Researcher: The target is a DNA-binding IscR family transcriptional regulator.

Target sequence: MRRDSKLSSILHVLLHMAHGQRAMTSEELAQYLTTNPVLVRRVLAGLRSRGYVSSDKGHGGGWVISCDLQTVTLRDIYDALGAPTVFAMGNRNDNPECLVEQVVNEALATAFDEAEALLIARLGDVTLGDLAKEFSHKFNAHSKKKESKHEHNYQGHDA

Starting binder: GSSGASSLIQALMQIPFRIFRKLFEKFVEVFEKFRDDYKDDGGGDDGDDAKKELEDLAKYVLYYFYYEFYQVFEKLLDLLLLVSSHHHHH

Computed backbone of the complex, before any changes:
């Protein structure tokens, strides 16, 4: 599972689960996240321990939202994922011999720390409910288009 | 609500430029220090080696900055698109 795509992917999954209000299996989620079901179960178990999701049947069972979308923030989800480092340094030589690498690494670490702090603070300003409201609006508009097209194909022809 | 999502969008858009600014400021600082050290060496045989080292430093820092800037933007893109869809219907 790629560290840098983890938060965005999990948020997408949580929004789908919240909108559909149906259980989704680890296999369905693994296809969406482009990963394997074992890793999905591990990540969701972490969310379950925080009370954000629950599971009906364990292995191969369905996952559902079990939290208050109006109060759970994107930062809460980030923390539940283990507060993974958002910006990894491209050069991870922690003890470089070259002075040039030392200076560059210090500057990059400072820049990444400041950027990460800013991002994490702003994640705390947005709830899952804030995202779910707009996601539901977009999804319902798409479903309305499909439903209208489906009705037009069947009823216009038979009448 | 919507002010929180707008604030997050602003942060996502600002982060690559904040990192760029910090790296550029540091690059200038390091470049000026090595250039000053080259002048103090007087430009002899050791000065030719110092000039090459300074040129190698400049190339390394710029390449590393370009790579890290691109990586930061790519990592934030999915989240930015997710949050930004709240302000656009299409």
């Amino acid at each position: 599972m790629r560290r840098d795509s983890k938060l965005s992917s999990i948020l997408h999954v949580l929004l789908h689960m919240a909108h559909g209000q149906r259980a989704m299996t680890s296999e369905e989620l693994a296809q969406y996240l482009t990963t394997n079901p074992v890793l999905v179960r591990r990540v969701l178990a972490g969310l379950r321990s925080r009370g954000y999701v629950s599971s009906d049947k364990g292995h191969g069972g369905g996952w559902v939202i079990s939290c208050d979308l109006q109060t759970v923030t994107l930062r809460d989800i980030y923390d539940a994922l283990g507060a993974p480092t958002v910006f990894a340094m491209g050069n991870r030589n922690d003890n470089p011999e070259c002075l040039v690498e030392q200076v560059v690494n210090e500057a990059l670490a400072t820049a990444f720390d400041e950027a990460e702090a800013l991002l994490i603070a702003r994640l705390g300003d947005v709830t899952l409910g804030d995202l779910a409201k707009e996601f539901s609006h977009k999804f319902n508009a798409h479903s309305k288009k499909k439903e209208s097209k489906h009705e037009h194909n069947y009823q216009g022809h038979d009448a | 609500g919507s002010s929180g999502a707008s604030s997050l969008i602003q942060a996502l858009m600002q982060i690559p430029f904040r990192i760029f600014r910090k790296l550029f400021e540091k690059f200038v600082e390091v470049f000026e220090k090595f250039r000053d050290d080259y002048k103090d060496d007087g430009g002899g045989d050791d000065g030719d080696d110092a000039k090459k080292e300074l040129e190698d430093l400049a190339k390394y820092v710029l390449y590393y900055f370009y790579y890290e800037f691109y990586q930061v933007f790519e990592k934030l893109l999915d989240l930015l698109l997710l949050v930004s869809s709240h302000h656009h219907h299409h």

Modeller: All structures and binding effects here are computed, not measured.

Researcher: Would the binder swap L76->E help or hurt the interaction with the target?

Modeller: Hurt, by prediction. L76, in the binder's second helix, rests against target F87, and with glutamate the binder cannot be placed reliably. A charge probably suits that aromatic surface poorly. The starting binder remains the working design.

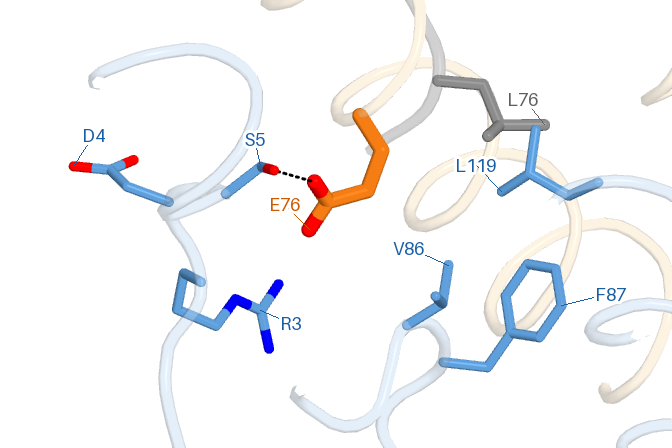
L76->E near target V86 and F87, with the old side chain gray, the new one orange and target residues blue. Only one of the repeated predictions is pictured each time, with dashes for its possible hydrogen bonds; the discussion ignores those that don't recur across predictions.

Researcher: Is binding enhanced by Q14->S with L57->I?

Modeller: No, predicted binding is essentially unaltered, so neither is kept. Binder position 14, in the first helix, only grazes target L118 either way. At 57, in the second, isoleucine preserves leucine's hydrophobic contact with target V100, although the binder shifts.

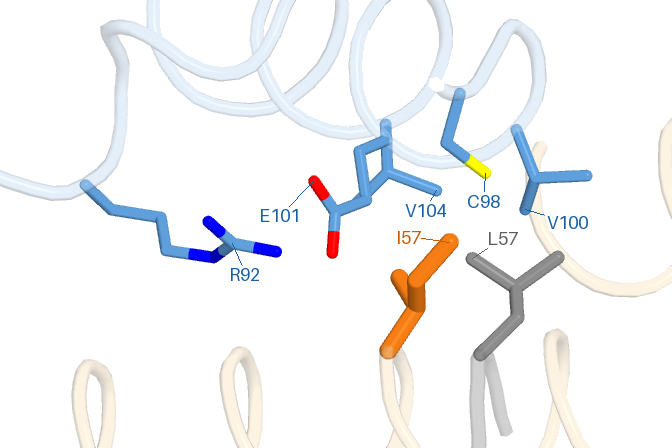
L57->I near target V100, with the old binder laid onto the new pose.

Researcher: How does the mutant with A5->Q, R18->F and Y60->H bind compared with the working design?

Modeller: More tightly, in the prediction, and it becomes the working design. Binder Q5 brushes target V126, as alanine did, and also D130, L131 and E134. In the first helix, position 18 leaves target L118 to lay its new ring against A111 and E114. In the second, position 60 moves from target E101 to V100. Binder K75 also gains a hydrogen bond to the backbone of target V86, while binder K22 loses its salt bridge to target E114. No single swap can take the credit.

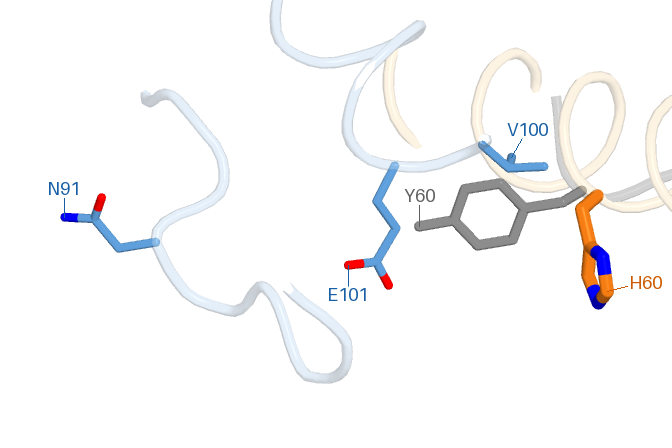
Y60->H beside target V100 and E101.

Researcher: Does the mutant with F18->W and K75->I hold on more tightly?

Modeller: Seemingly not; its predicted grip loosens greatly, with no dependable placement, and both are dropped. Tryptophan may be too bulky against target A111 and E114, and isoleucine's side chain cannot make lysine's hydrogen bond to target V86. Either could contribute.

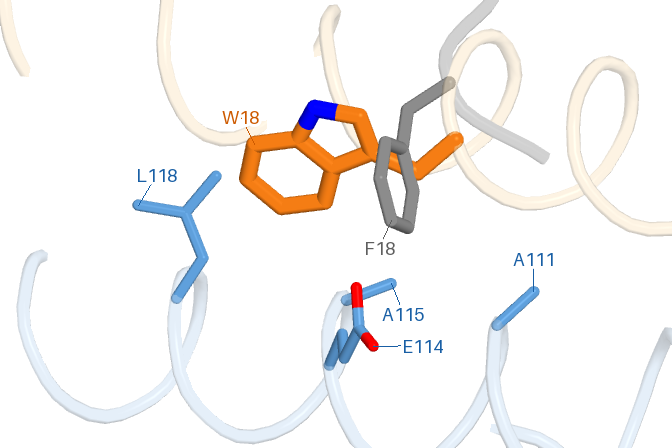
F18->W laid onto the earlier pose, near target A111 and E114.

Researcher: Would L8->R, L57->K and D78->G together help or hurt?

Modeller: They are predicted to hurt, so the working design stands. Binder L8, in the first helix, nestles against target R122, L123 and V126; arginine instead pairs with target D130, and the binder sits differently. K57 gives up target V100 for glancing contact with C98 and E101, while position 78 skims target S8 either way. The new salt bridge apparently does not repay the lost packing, though glycine may also weaken the second helix.

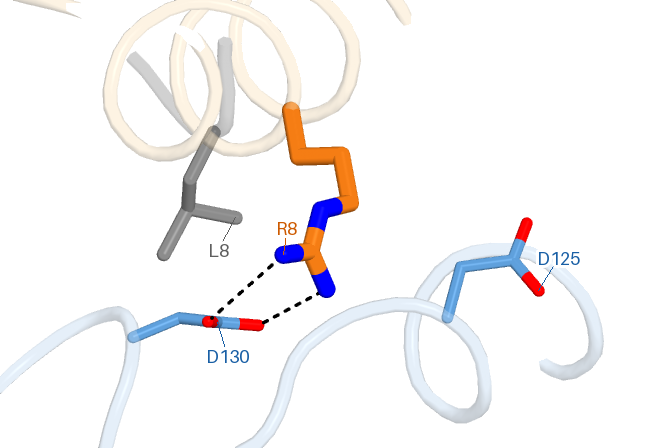
L8->R near target D125 and D130, with the old binder laid onto the new pose.

Researcher: Is binding enhanced by L8->W alone?

Modeller: No, predicted binding is sharply diminished, and L8 stays. No trustworthy complex emerges. With the arginine mutant, this suggests that the site around target L123 and V126 prefers a moderately sized hydrophobic side chain.

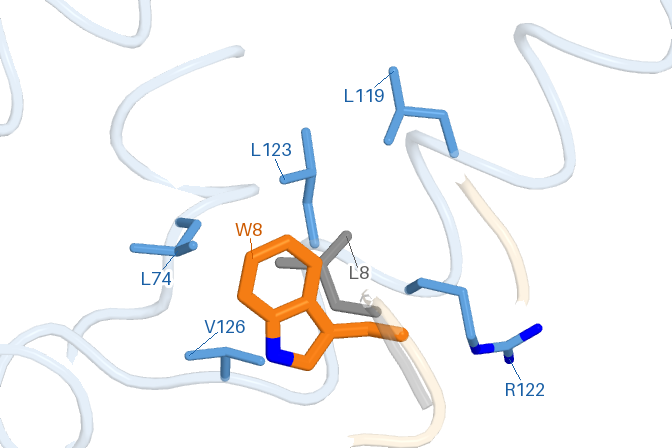
L8->W laid onto the earlier pose, near target R122, L123 and V126.

Researcher: Describe how the K75->T mutant binds compared with the working design.

Modeller: About equally, as modelled, so K75 stays. Threonine loses the hydrogen bond to target V86 and only brushes V86 and F87. Contacts appear elsewhere, including binder Y64 against target L108, and may compensate. That hydrogen bond looks dispensable, which casts some suspicion on tryptophan in the earlier pair, although isoleucine is never tested alone.

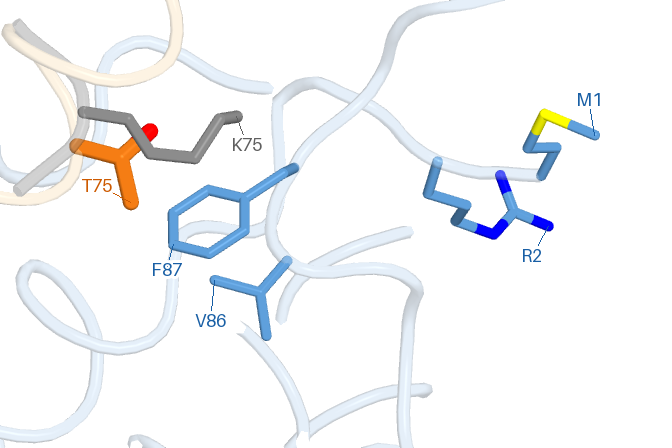
K75->T beside target V86 and F87.

Researcher: Does the mutant with V30->D, L57->D and L82->A hold on more tightly?

Modeller: Seemingly not; its computed grip is far looser, its position is uncertain, and none is kept. Binder V30 lightly touches target V103, L57 meets target V100, and L82, late in the second helix, covers target S8, L11 and H12. Putting charges beside valines and shrinking a leucine could each be costly.

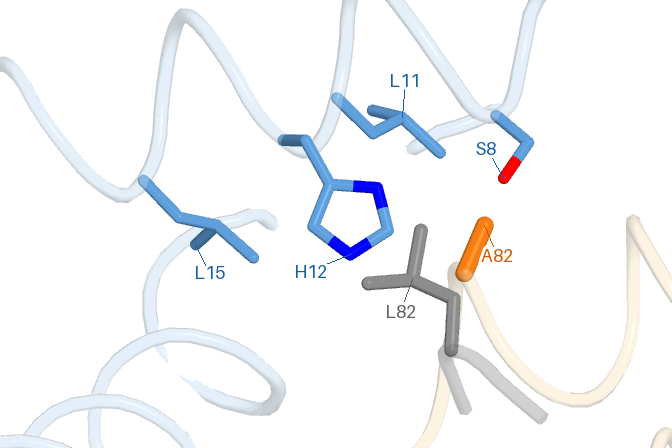
L82->A laid onto the earlier pose, near target S8, L11 and H12.

Researcher: Would A11->I with L23->H help or hurt?

Modeller: Hurt badly, according to the prediction, which finds no convincing arrangement. Both are discarded. In the binder's first helix, A11 fits against target L118 and R122, and L23 against target L108. Isoleucine may crowd a space sized for alanine, or histidine may be too polar beside leucine.

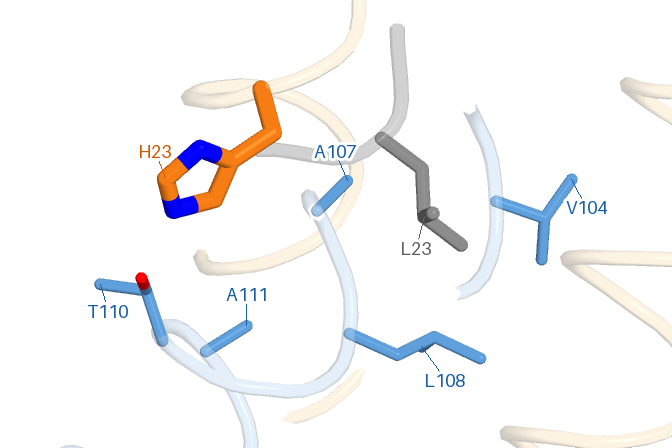
L23->H laid onto the earlier pose, near target A107 and L108.

Researcher: Is binding enhanced by L76->A, L79->A and H89->W?

Modeller: No, it is predicted to be greatly diminished, with no reliable pose, so none carries forward. Binder L76 leans on target F87, L79 lies at the edge of several target leucines, including L7 and L11, and H89, in the tail, meets target H142. The alanines probably strip hydrophobic surface from the second helix, but the tryptophan's effect cannot be separated.

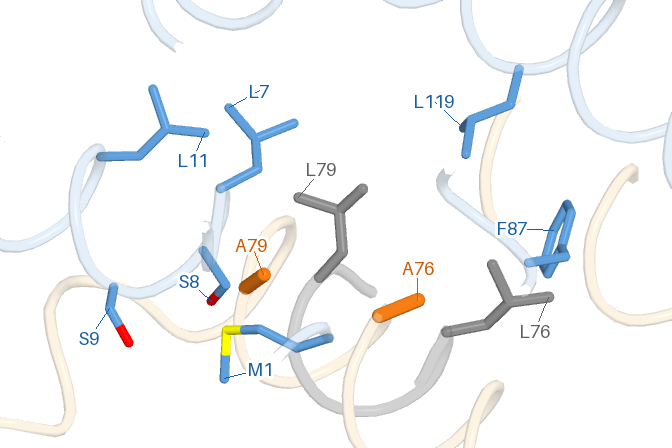
L76->A and L79->A laid onto the earlier pose, near target L7, L11 and F87.

Researcher: How does the mutant with F18->Y, K22->Y and Y64->F compare with the working design?

Modeller: It is expected to bind more weakly and is set aside. Binder Y22 keeps target A111 and adds a hydrogen bond to E114, but Y18 moves off those residues to target L118. Lacking a hydroxyl, binder F64 loses the hydrogen bond to target E101; it also leaves V104 and merely grazes L108. The binder shifts, and its A11, I15 and I19 each lose some packing, which may outweigh the new bond.

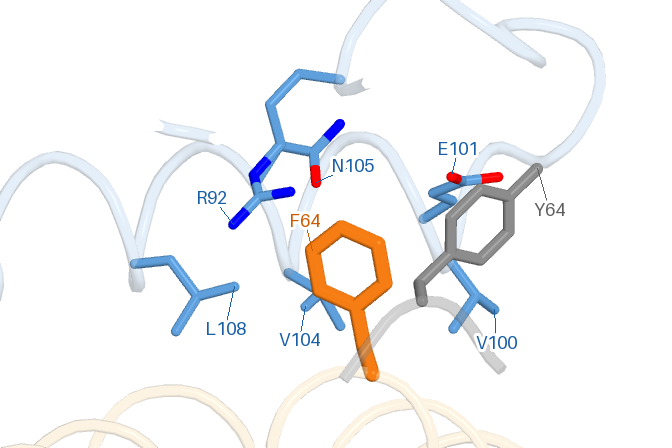
Y64->F near target E101, V104 and L108.

Researcher: Does the mutant with I19->L and E68->L hold on more tightly?

Modeller: Seemingly yes; its predicted grip tightens, making it the working design. Binder L19 keeps target F112 and A115 and adds A111. From the second helix, L68 meets target F112, where glutamate lay against L108. Binder Y67 also gains a hydrogen bond to the backbone of target A88. Removing a charge from this hydrophobic patch plausibly helps, though neither swap is isolated.

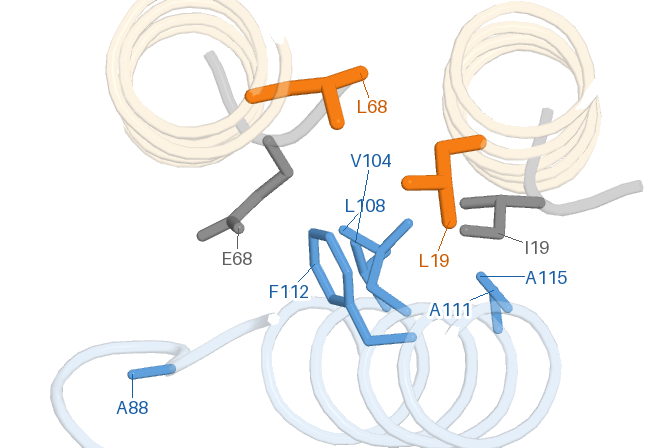
I19->L and E68->L around target A111, F112 and A115.

Researcher: Would L82->V help or hurt?

Modeller: Neither, really, in the prediction, so L82 stays. Valine still reaches target S8, L11 and H12 but falls short of L15. A somewhat smaller hydrophobic side chain seems sufficient here.

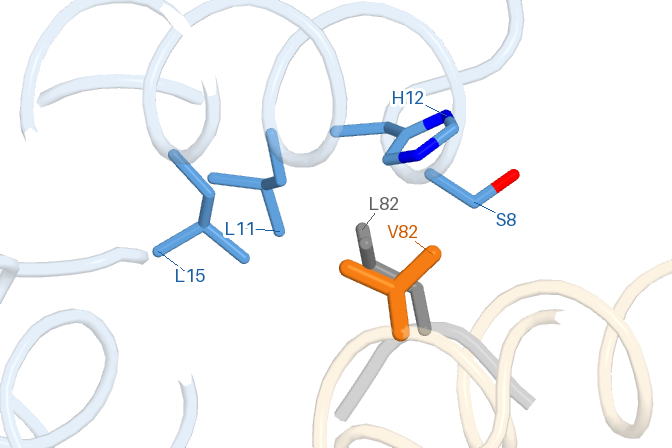
L82->V near target S8, L11, H12 and L15.

Researcher: Is binding enhanced by F18->Q?

Modeller: No, modelled binding falls steeply, leaving no credible pose, and F18 is retained. Its ring covers target A111, E114 and A115, and polar glutamine probably cannot replace that flat surface against the alanines. The starting binder does dock with arginine there, reaching target L118 instead, so the ring's importance may depend on the surrounding design.

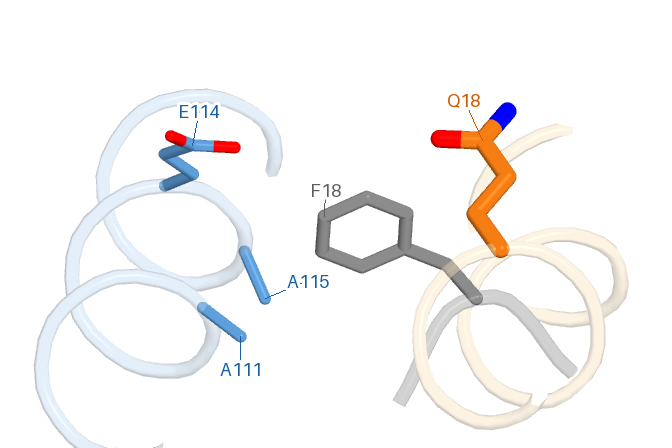
F18->Q laid onto the earlier pose, near target A111, E114 and A115.

Researcher: Describe how the V30->I mutant binds compared with the working design.

Modeller: It is predicted to bind more tightly, and the swap is kept. In the binder's first helix, V30 by now rests on target V100; isoleucine spans both V100 and V103. The extra carbon probably fills this hydrophobic patch better. Contacts also change farther away: binder D78 gains a salt bridge with target K6, for example, while binder L23 leaves target L108.

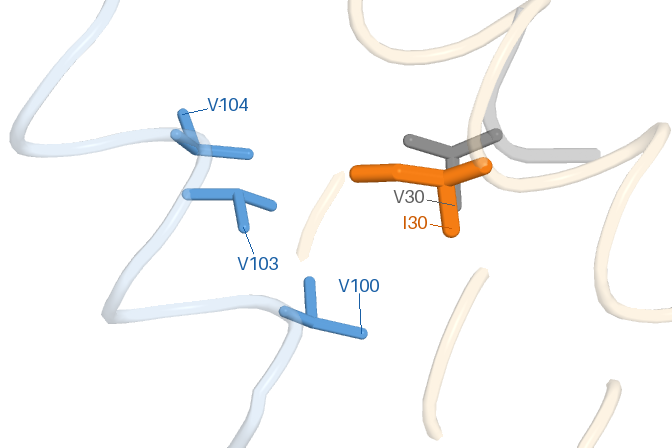
V30->I beside target V100, V103 and V104.

Researcher: Which design is best overall?

Modeller: That one, carrying A5->Q, R18->F, I19->L, V30->I, Y60->H and E68->L. It is predicted to bind far better than the starting binder, with a confidently modelled interface.

Final sequence: GSSGQSSLIQALMQIPFFLFRKLFEKFVEIFEKFRDDYKDDGGGDDGDDAKKELEDLAKHVLYYFYYLFYQVFEKLLDLLLLVSSHHHHH

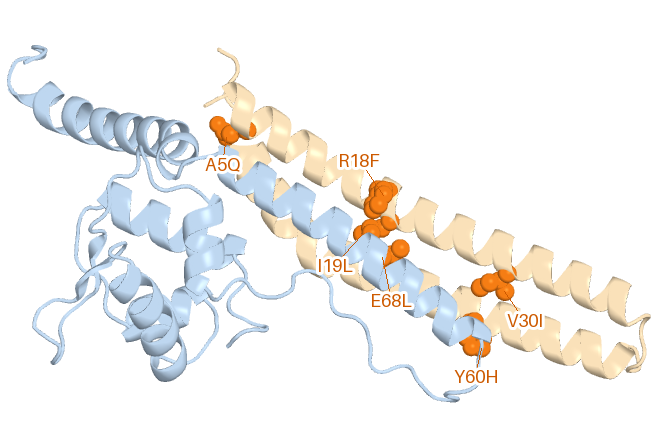
The final complex, with the target pale blue, the binder pale orange and side chains that differ from the start as orange spheres.

Researcher: What does this target want from a binder?

Modeller: The predictions favor a broad hydrophobic face across both helices. On the first, that means leucine at 8 against target L123 and V126, phenylalanine at 18 over target A111 and A115, and isoleucine at 30 on target V100 and V103. On the second, it means leucine at 76 against target F87, and leucine or valine at 82 by target L11. Grouped swaps give less direct support to alanine at 11 and to leucines at 19 and 68 around target F112.

Polar contacts complement that face: binder H60 and Y64 hydrogen-bond to target E101 and N105, and binder Y67, Q71 and K75 to the backbone of the target's V86 to G90 loop, though K75 appears replaceable. The predictions disfavor charges facing the hydrophobic patches, tryptophan at 8, glutamine at 18 and, less certainly, trimming the second helix's interface leucines to alanine.